Side-chain substitutions in a minibinder against a UspA domain

Target, a UspA domain-containing protein from Candidatus Lokiarchaeota archaeon: MYKKILLAMDSSDDAQRAAQKAIEFKKQWDSEVIAFHSTEHHFIPQEIPLSSQISNFTHYSIPPSAYNEIEKVYKEHGKEILKNLEDNFAEEELDVETRLISVKRPAQYIIETVEKENIDLVILGCKGAHSKLKEVFIGSVAQSVVNKAPCDVLVVR

Starting design, a 64-residue minibinder: MKKIYYKAIPVGDFYLVLRFDIEKGYVKIYPVPKDKNVKEILKEQSSDDLTDEEIEEIEEIIKQ

Computed backbone of the complex, before any changes:
Amino acid sequence: MYKKILLAMDSSDDAQRAAQKAIEFKKQWDSEVIAFHSTEHHFIPQEIPLSSQISNFTHYSIPPSAYNEIEKVYKEHGKEILKNLEDNFAEEELDVETRLISVKRPAQYIIETVEKENIDLVILGCKGAHSKLKEVFIGSVAQSVVNKAPCDVLVVR
Amino acid sequence: MKKIYYKAIPVGDFYLVLRFDIEKGYVKIYPVPKDKNVKEILKEQSSDDLTDEEIEEIEEIIKQ
Repeated sequence: MYKKILLAMDSSDDAQRAAQKAIEFKKQWDSEVIAFHSTEHHFIPQEIPLSSQISNFTHYSIPPSAYNEIEKVYKEHGKEILKNLEDNFAEEELDVETRLISVKRPAQYIIETVEKENIDLVILGCKGAHSKLKEVFIGSVAQSVVNKAPCDVLVVR
Repeated sequence: MKKIYYKAIPVGDFYLVLRFDIEKGYVKIYPVPKDKNVKEILKEQSSDDLTDEEIEEIEEIIKQ
């Protein structure tokens, strides 16, 4: 039924369930599965407020070395996510192509990739159910992809 | 399930203690002057954000 599936992956429970759906569909239809993780999505503060106990300055600007270290941590974590996914597919004797993306927002990457690579299904997690707020929330990536992607979209809860 | 990582970066007169909430996709940063008591500074900045166990873990990371 689906020939080419793009899976958006992170470490959330929703994304794990989305990955399991991709495995099920690949077993059912021998679909090609491409999975990606994007590090560009992560929030990184520009300045830190300082208390009077720490400094006479009210804010501390994040130096480039700190930005580089933060990006390195997220990149290493993204590689771990994709490696674990590869292992999960391999346990089922299945292949998956994985990609680590660092320059594009996830929704933009998905929409462009759907068009350029003839993706006929996007699978992604709902994301956001883990906050202290008791709201069910569809993440901004899922919302944008559902609204804009020119293919079928499966949002997994 | 949350996944929390800690890292300390020496920058000038400070350690920048990075607390990554990987699942939520953000990092919180605690500047700790190198010449001050780490535990006292962290308790004051983050009394309801960090547990005593987390503060002790951060102290061990800084000592490395």

The site combined a target helix carrying Ala66, Glu69, Ile70, Val73, Tyr74, His77 and Glu80 with a stretch of loops and short strands from His41 to Pro63. The binder faced it with three strands, a loop and a helix. All structures and binding effects described here were computed, and none is an experimental finding. Each candidate was made from, and compared with, the reference, meaning the best design up to that point. Substitutions always refer to binder residues.

1. The first candidate was Phe20Tyr + Val27Ala + Pro31Leu + Glu44Gln. Phe20, in the second strand, lay against target Ile70, Val73 and Tyr74. In the third strand, Val27 met target Ile70 and Pro31 met Ile48 and Leu50, while helical Glu44 touched target Gln53. Predicted affinity fell sharply, and no reliable binding arrangement emerged. Three nonpolar contacts had been altered together, which may have spoiled the fit, but no single substitution could be blamed.

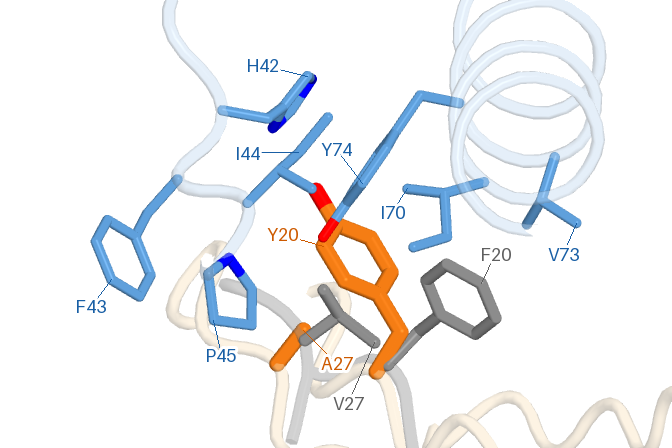
Phe20Tyr and Val27Ala, laid onto the earlier pose near target Ile70, Val73 and Tyr74, with old side chains gray, new ones orange and target residues blue. Each close-up shows one of several predicted models, with close polar atoms joined by dashes; the discussion ignores those that don't recur across predictions.

2. Leu16Phe + Glu44Asp changed a second-strand leucine that rested on target Tyr60 and Pro63, along with the glutamate beside target Gln53. Predicted binding was essentially unchanged. Phe16 kept both partners and also reached target Ile48, but binder Phe14 lost Tyr60, and the shorter Asp44 only grazed target Ser51 and Gln53. The larger ring seemed to redistribute contact without adding much.

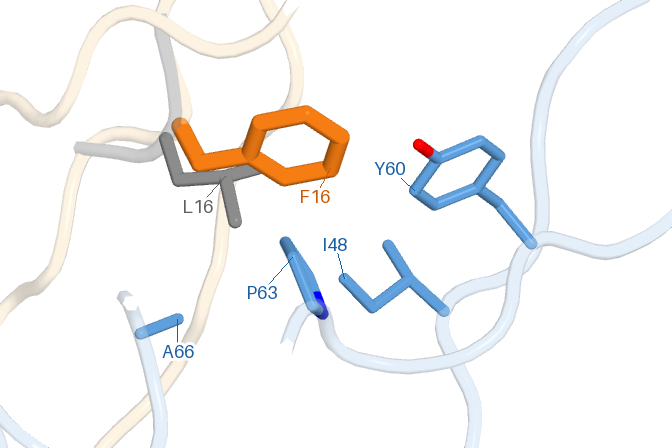
Leu16Phe with target Ile48, Tyr60, Pro63 and Ala66.

3. In Val11Ser + Ile22Leu, the first-strand valine had touched target Pro63, and the loop isoleucine had leaned on target Tyr74 and His77. Predicted affinity increased, and this candidate became the reference. Binder Ser11 formed a hydrogen bond to target Tyr60, while Leu22 kept the same two aromatic partners. The new bond or the shifted branch point of the leucine could have helped; the two were not separated.

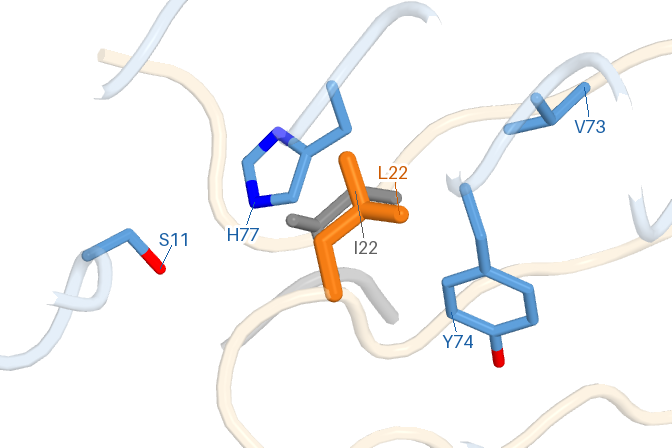
Ile22Leu with target Val73, Tyr74 and His77.

4. Phe14Asn + Leu22Ser + Glu23Phe + Lys24Glu came next. Phe14, in the second strand, covered target Leu50, Ile54 and Tyr60, and Leu22 sat against target Tyr74 and His77. Further along the loop, Glu23 brushed target Ser11, Ser12 and His130, while Lys24 touched His130 and had a backbone hydrogen bond to target His42. The predicted loss was large, and the binder could not be placed with confidence. Making two hydrophobic contacts small and polar at once was a plausible cause, although the other substitutions may have contributed.

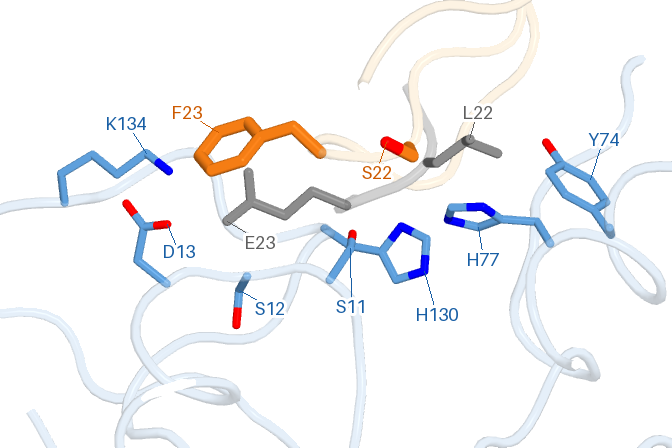
Leu22Ser and Glu23Phe with target Ser11, Ser12, Tyr74, His77 and His130.

5. Lys24Asp reversed the charge of the loop residue that met target His42 and His130. The candidate scored level with the reference. Asp24 held no persistent contact with the target, which suggested that the lysine's interactions had been worth little.

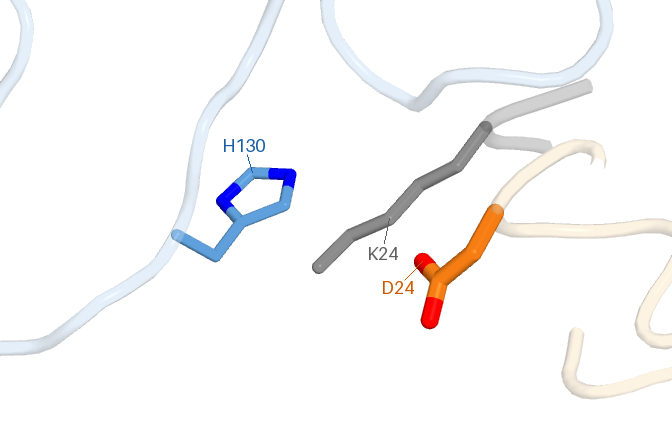
Lys24Asp with target His130.

6. Ile9His + Glu23Val replaced a first-strand isoleucine lying on target Ala66 and Glu69, plus the loop glutamate at the rim of the site. Predicted affinity held steady. His9 hydrogen-bonded to target Ser65, Glu69 and the backbone of Ala66, and Val23 skimmed target Ser11 and Ala129. Polar groups must give up water to pair, so the new bonds perhaps only repaid that cost. Leu22 and Ser11 remained the only changes carried in the binder.

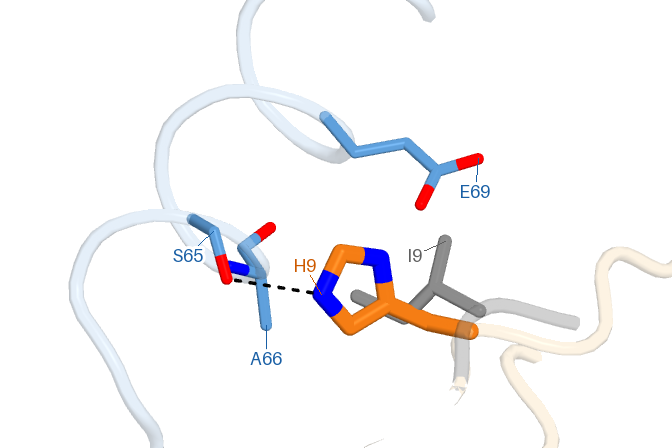
Ile9His with target Ser65, Ala66 and Glu69.

7. Leu18Arg + Leu22Gln + Ile29Trp + Pro31Tyr altered four contact residues. Second-strand Leu18 adjoined target Glu69, and Leu22 adjoined Tyr74 and His77. On the third strand, Ile29 fitted against target Ile48 and Ile62, and Pro31 against Ile48, Leu50 and Tyr60. Predicted binding was greatly reduced, leaving no trustworthy model of the complex. Two bulky rings may have crowded the surface around target Ile48, and the two polar replacements may have weakened contact with the target helix.

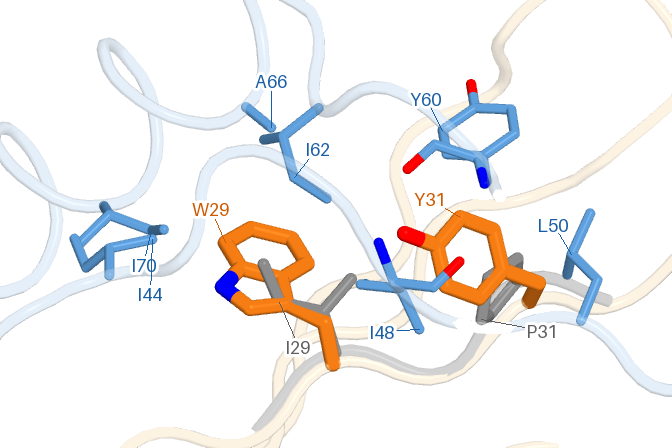
Ile29Trp and Pro31Tyr, laid onto the earlier pose near target Ile48, Leu50, Tyr60 and Ile62.

8. Phe14Asp + Leu16Phe changed neighbors on the second strand. Phe14 had spanned target Leu50, Ile54 and Tyr60, and Leu16 had touched Tyr60 and Pro63. There was no clear predicted gain or loss. Asp14 retained only target Tyr60, and Phe16 kept the leucine's partners. Binder Ser11 traded its hydrogen bond for contact with target Pro63, while binder Pro31 and Ile41 lost target Leu50 and Ile54, respectively. The contacts did not explain this tolerance, but a ring at position 14 was evidently dispensable in this combination.

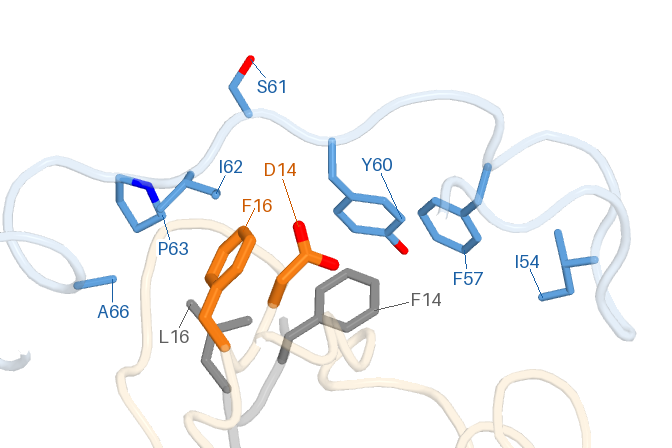
Leu16Phe and Phe14Asp with target Ile54, Tyr60, Pro63 and Ala66.

9. Leu22Tyr alone replaced the loop leucine beside target Tyr74 and His77. Predicted binding was improved, and the candidate took over as the reference. Tyr22 kept both partners, and binder Met1 now reached target Glu80 and Ile81, although binder Leu18 left target Glu69 and binder Tyr26 lost its backbone hydrogen bond to target Tyr74. A broad, flat ring probably suited the two aromatic target residues in this setting.

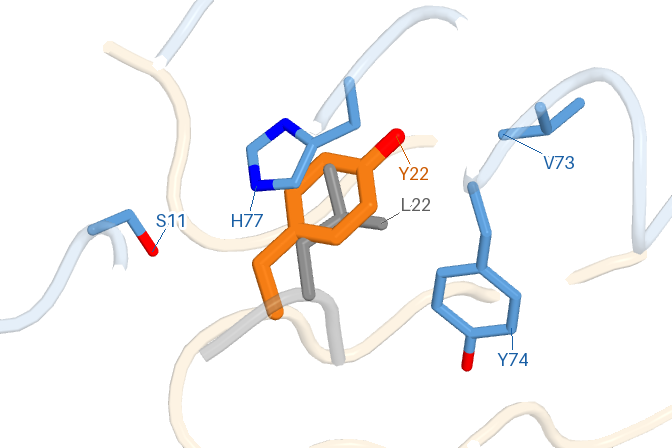
Leu22Tyr with target Val73, Tyr74 and His77.

10. Lys3Asn + Phe14Tyr + Val27Phe + Glu44Leu followed. Lys3, near the binder's N-terminus, scarcely reached target Asp13. Phe14 contacted target Ile54 and Tyr60, Val27 sat against Ile44 and Ile70, and Glu44 hydrogen-bonded to target Ser51 beside Gln53. The candidate scored far below the reference. Asn3 had no stable partner, Tyr14 kept only Tyr60, and Leu44 stayed by Gln53 without the hydrogen bond. Binder Met1 lost its new contacts, and binder Lys7 no longer lay against target Glu69. Phe27 met the same two isoleucines, where its bulk may have strained the fit, though this was not isolated.

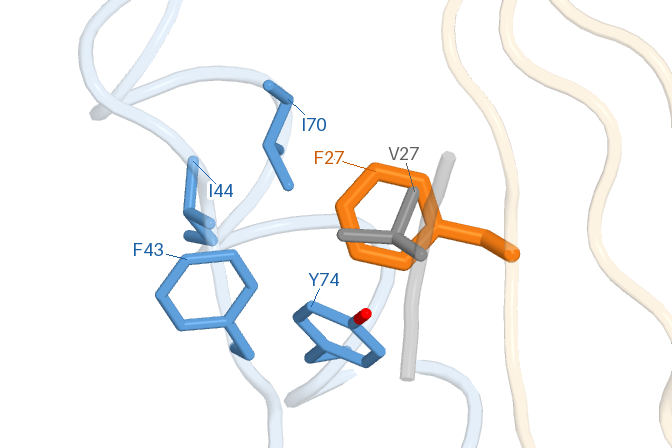
Val27Phe with target Phe43, Ile44, Ile70 and Tyr74.

11. Phe14Trp enlarged the ring that lay on target Ile54 and Tyr60. Predicted affinity decreased steeply. Trp14 touched target Leu50 and Ile54 but no longer Tyr60, and binder Met1 picked up target His77. With the surrounding binder residues as they stood, the indole apparently could not settle against Tyr60, which may have accounted for part of the loss.

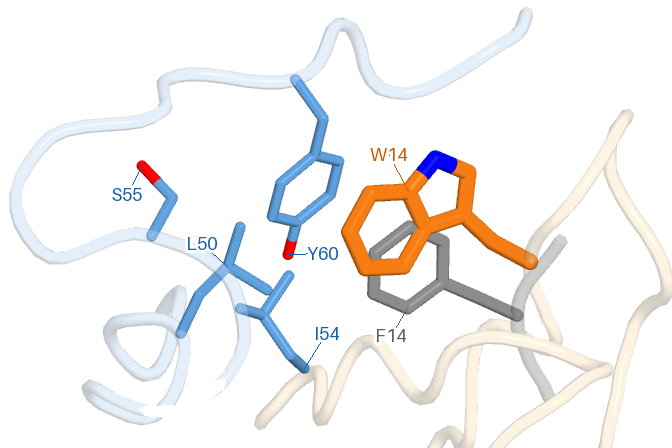
Phe14Trp with target Leu50, Ile54, Ser55 and Tyr60.

12. Lys24Arg kept the positive charge on a loop residue that, in this reference, only brushed target His42. Predicted binding stayed about the same. Arg24 lay loosely near target Ala129, His130 and Lys132, and binder Glu23 gained a salt bridge to that lysine. Such pairs at a rim compete with water, which could explain the lack of benefit.

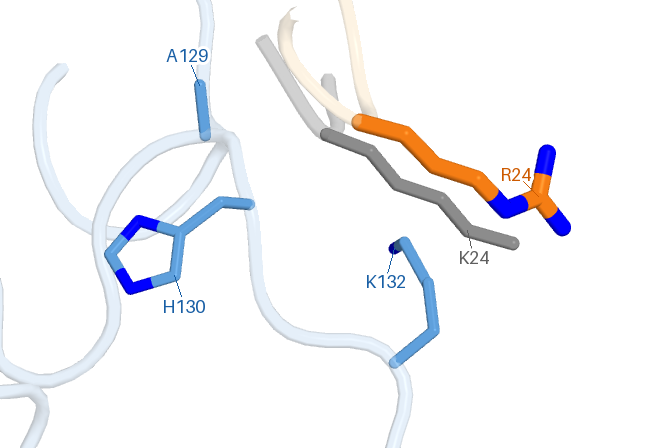
Lys24Arg with target Ala129, His130 and Lys132.

13. Phe14His + Leu16Gly + Phe20Thr + Ile29Val made four strand residues smaller. On the target, Phe14 had touched Ile54 and Tyr60; Leu16, Tyr60 and Pro63; Phe20, Ile70, Val73 and Tyr74; and Ile29, Ile48 and Ile62. A large predicted loss resulted, with no dependable placement of the binder. Nonpolar surface had probably been stripped from too much of the interface, and glycine could also have destabilized the strand.

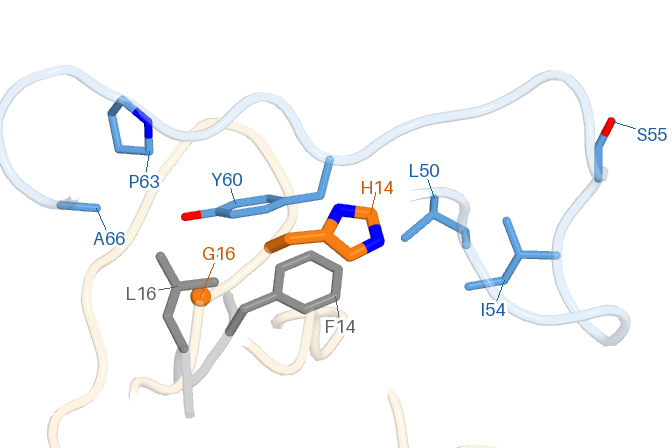
Phe14His and Leu16Gly with target Leu50, Ile54, Tyr60 and Pro63.

14. Tyr26Met + Lys36Tyr replaced a third-strand tyrosine resting on target His42 and a loop lysine in faint contact with target Gln53. Predicted affinity fell a long way. The binder adopted a different pose, with Met26 against target Glu47, Ile48 and Pro49, and Tyr36 just reaching target Arg105 and Ser140. The tyrosine at 26 may have helped hold the original alignment, but either substitution could have caused the shift.

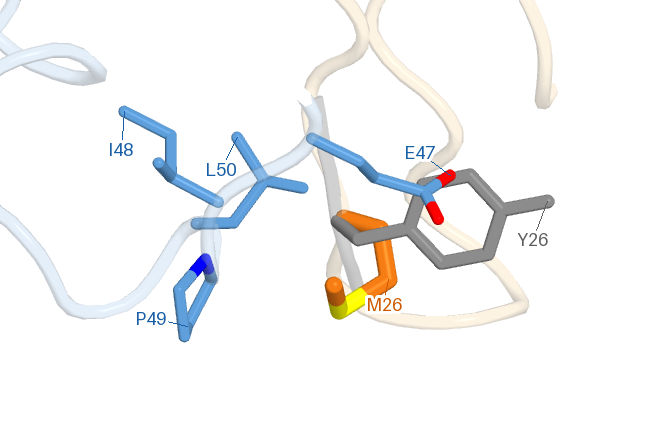
Tyr26Met, with the old binder laid onto the new pose near target Glu47, Ile48, Pro49 and Leu50.

15. Tyr5Arg + Phe14Trp + Leu16Ile + Tyr22Leu involved both ends of the site. First-strand Tyr5 had touched target Val73, and Tyr22 had met Tyr74 and His77. Phe14 had lain on target Ile54 and Tyr60, and Leu16 on Tyr60 and Pro63. Predicted affinity rose, making this the new reference. Arg5 formed a salt bridge with target Glu80, Trp14 covered Leu50, Ile54, Ser55 and Tyr60, Ile16 added Ala66, and Leu22 kept the tyrosine's partners. Binder Lys7 moved from target Glu69 to Val73, and binder Ser11 lost its hydrogen bond. Tryptophan, costly alone in candidate 11, now retained target Tyr60, possibly because the neighboring Ile16 made room. No substitution could be credited individually.

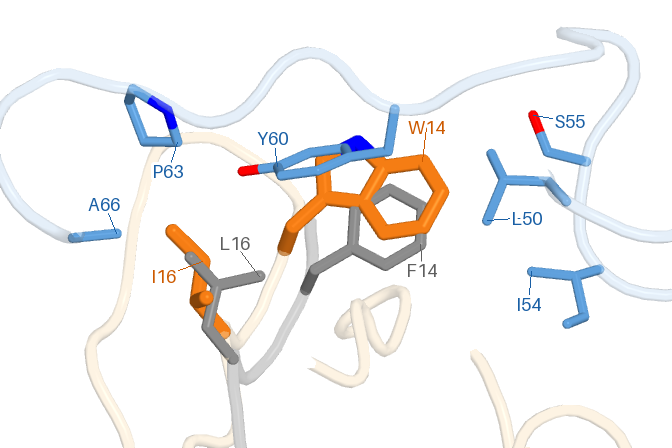
Phe14Trp and Leu16Ile with target Leu50, Ile54, Ser55, Tyr60, Pro63 and Ala66.

16. Phe20Leu exchanged the ring lying against target Ile70, Val73 and Tyr74 for an aliphatic side chain. The result was a tie in predicted affinity, so Phe20 stayed. Leu20 reached all three partners, suggesting that hydrophobic bulk mattered more here than aromaticity. Binder Arg5 lost its salt bridge to target Glu80, while binder Lys7 regained one to Glu69.

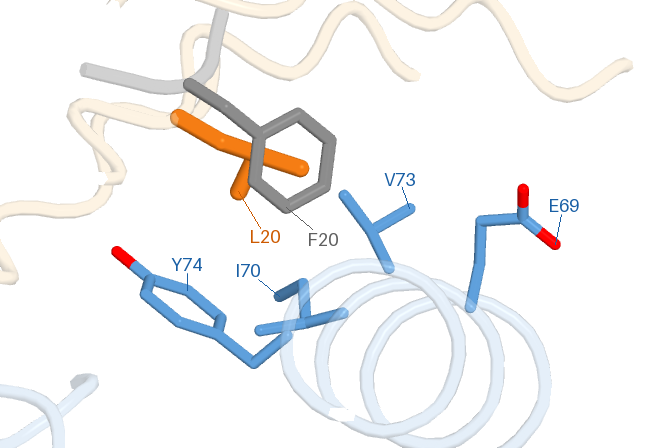
Phe20Leu with target Glu69, Ile70, Val73 and Tyr74.

Candidate 15 was the best overall, with a confidently modelled interface and predicted binding far above that of the start. It carried Tyr5Arg + Val11Ser + Phe14Trp + Leu16Ile + Ile22Leu.

Final design: MKKIRYKAIPSGDWYIVLRFDLEKGYVKIYPVPKDKNVKEILKEQSSDDLTDEEIEEIEEIIKQ

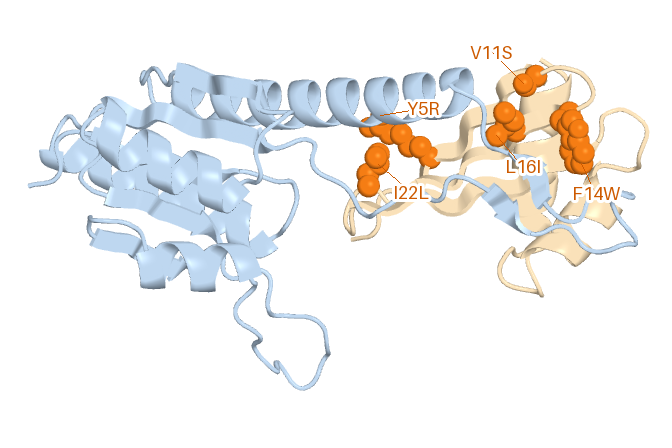
The whole final complex, with the target pale blue, the binder pale orange and side chains that differ from the start as orange spheres.

The predictions favored a broad nonpolar face on the binder's strands. Against the target helix, that meant phenylalanine or leucine at binder position 20, covering Ile70, Val73 and Tyr74, and a sizeable side chain at 22 for Tyr74 and His77. Tyrosine beat leucine there in a direct comparison, although leucine served in the best combination. Binder Val27, Ile29 and Pro31 supplied compact contacts to target Ile44, Ile48, Leu50, Ile62 and Ile70, with binder Tyr26 beside target His42. Every candidate that altered these four did much worse, though always with other substitutions present.

Around target Ile54, Tyr60 and Pro63, binder positions 14 and 16 were best considered together: tryptophan was favored only in a combination that included Ile16. Polar contacts looked more interchangeable. Arginine at 5 could pair with target Glu80, but extra hydrogen bonds at 9 and charge changes at 24 brought no predicted gain. The predictions argued chiefly against shrinking several hydrophobic contacts or making them polar at once, and against crowding the third strand with large rings.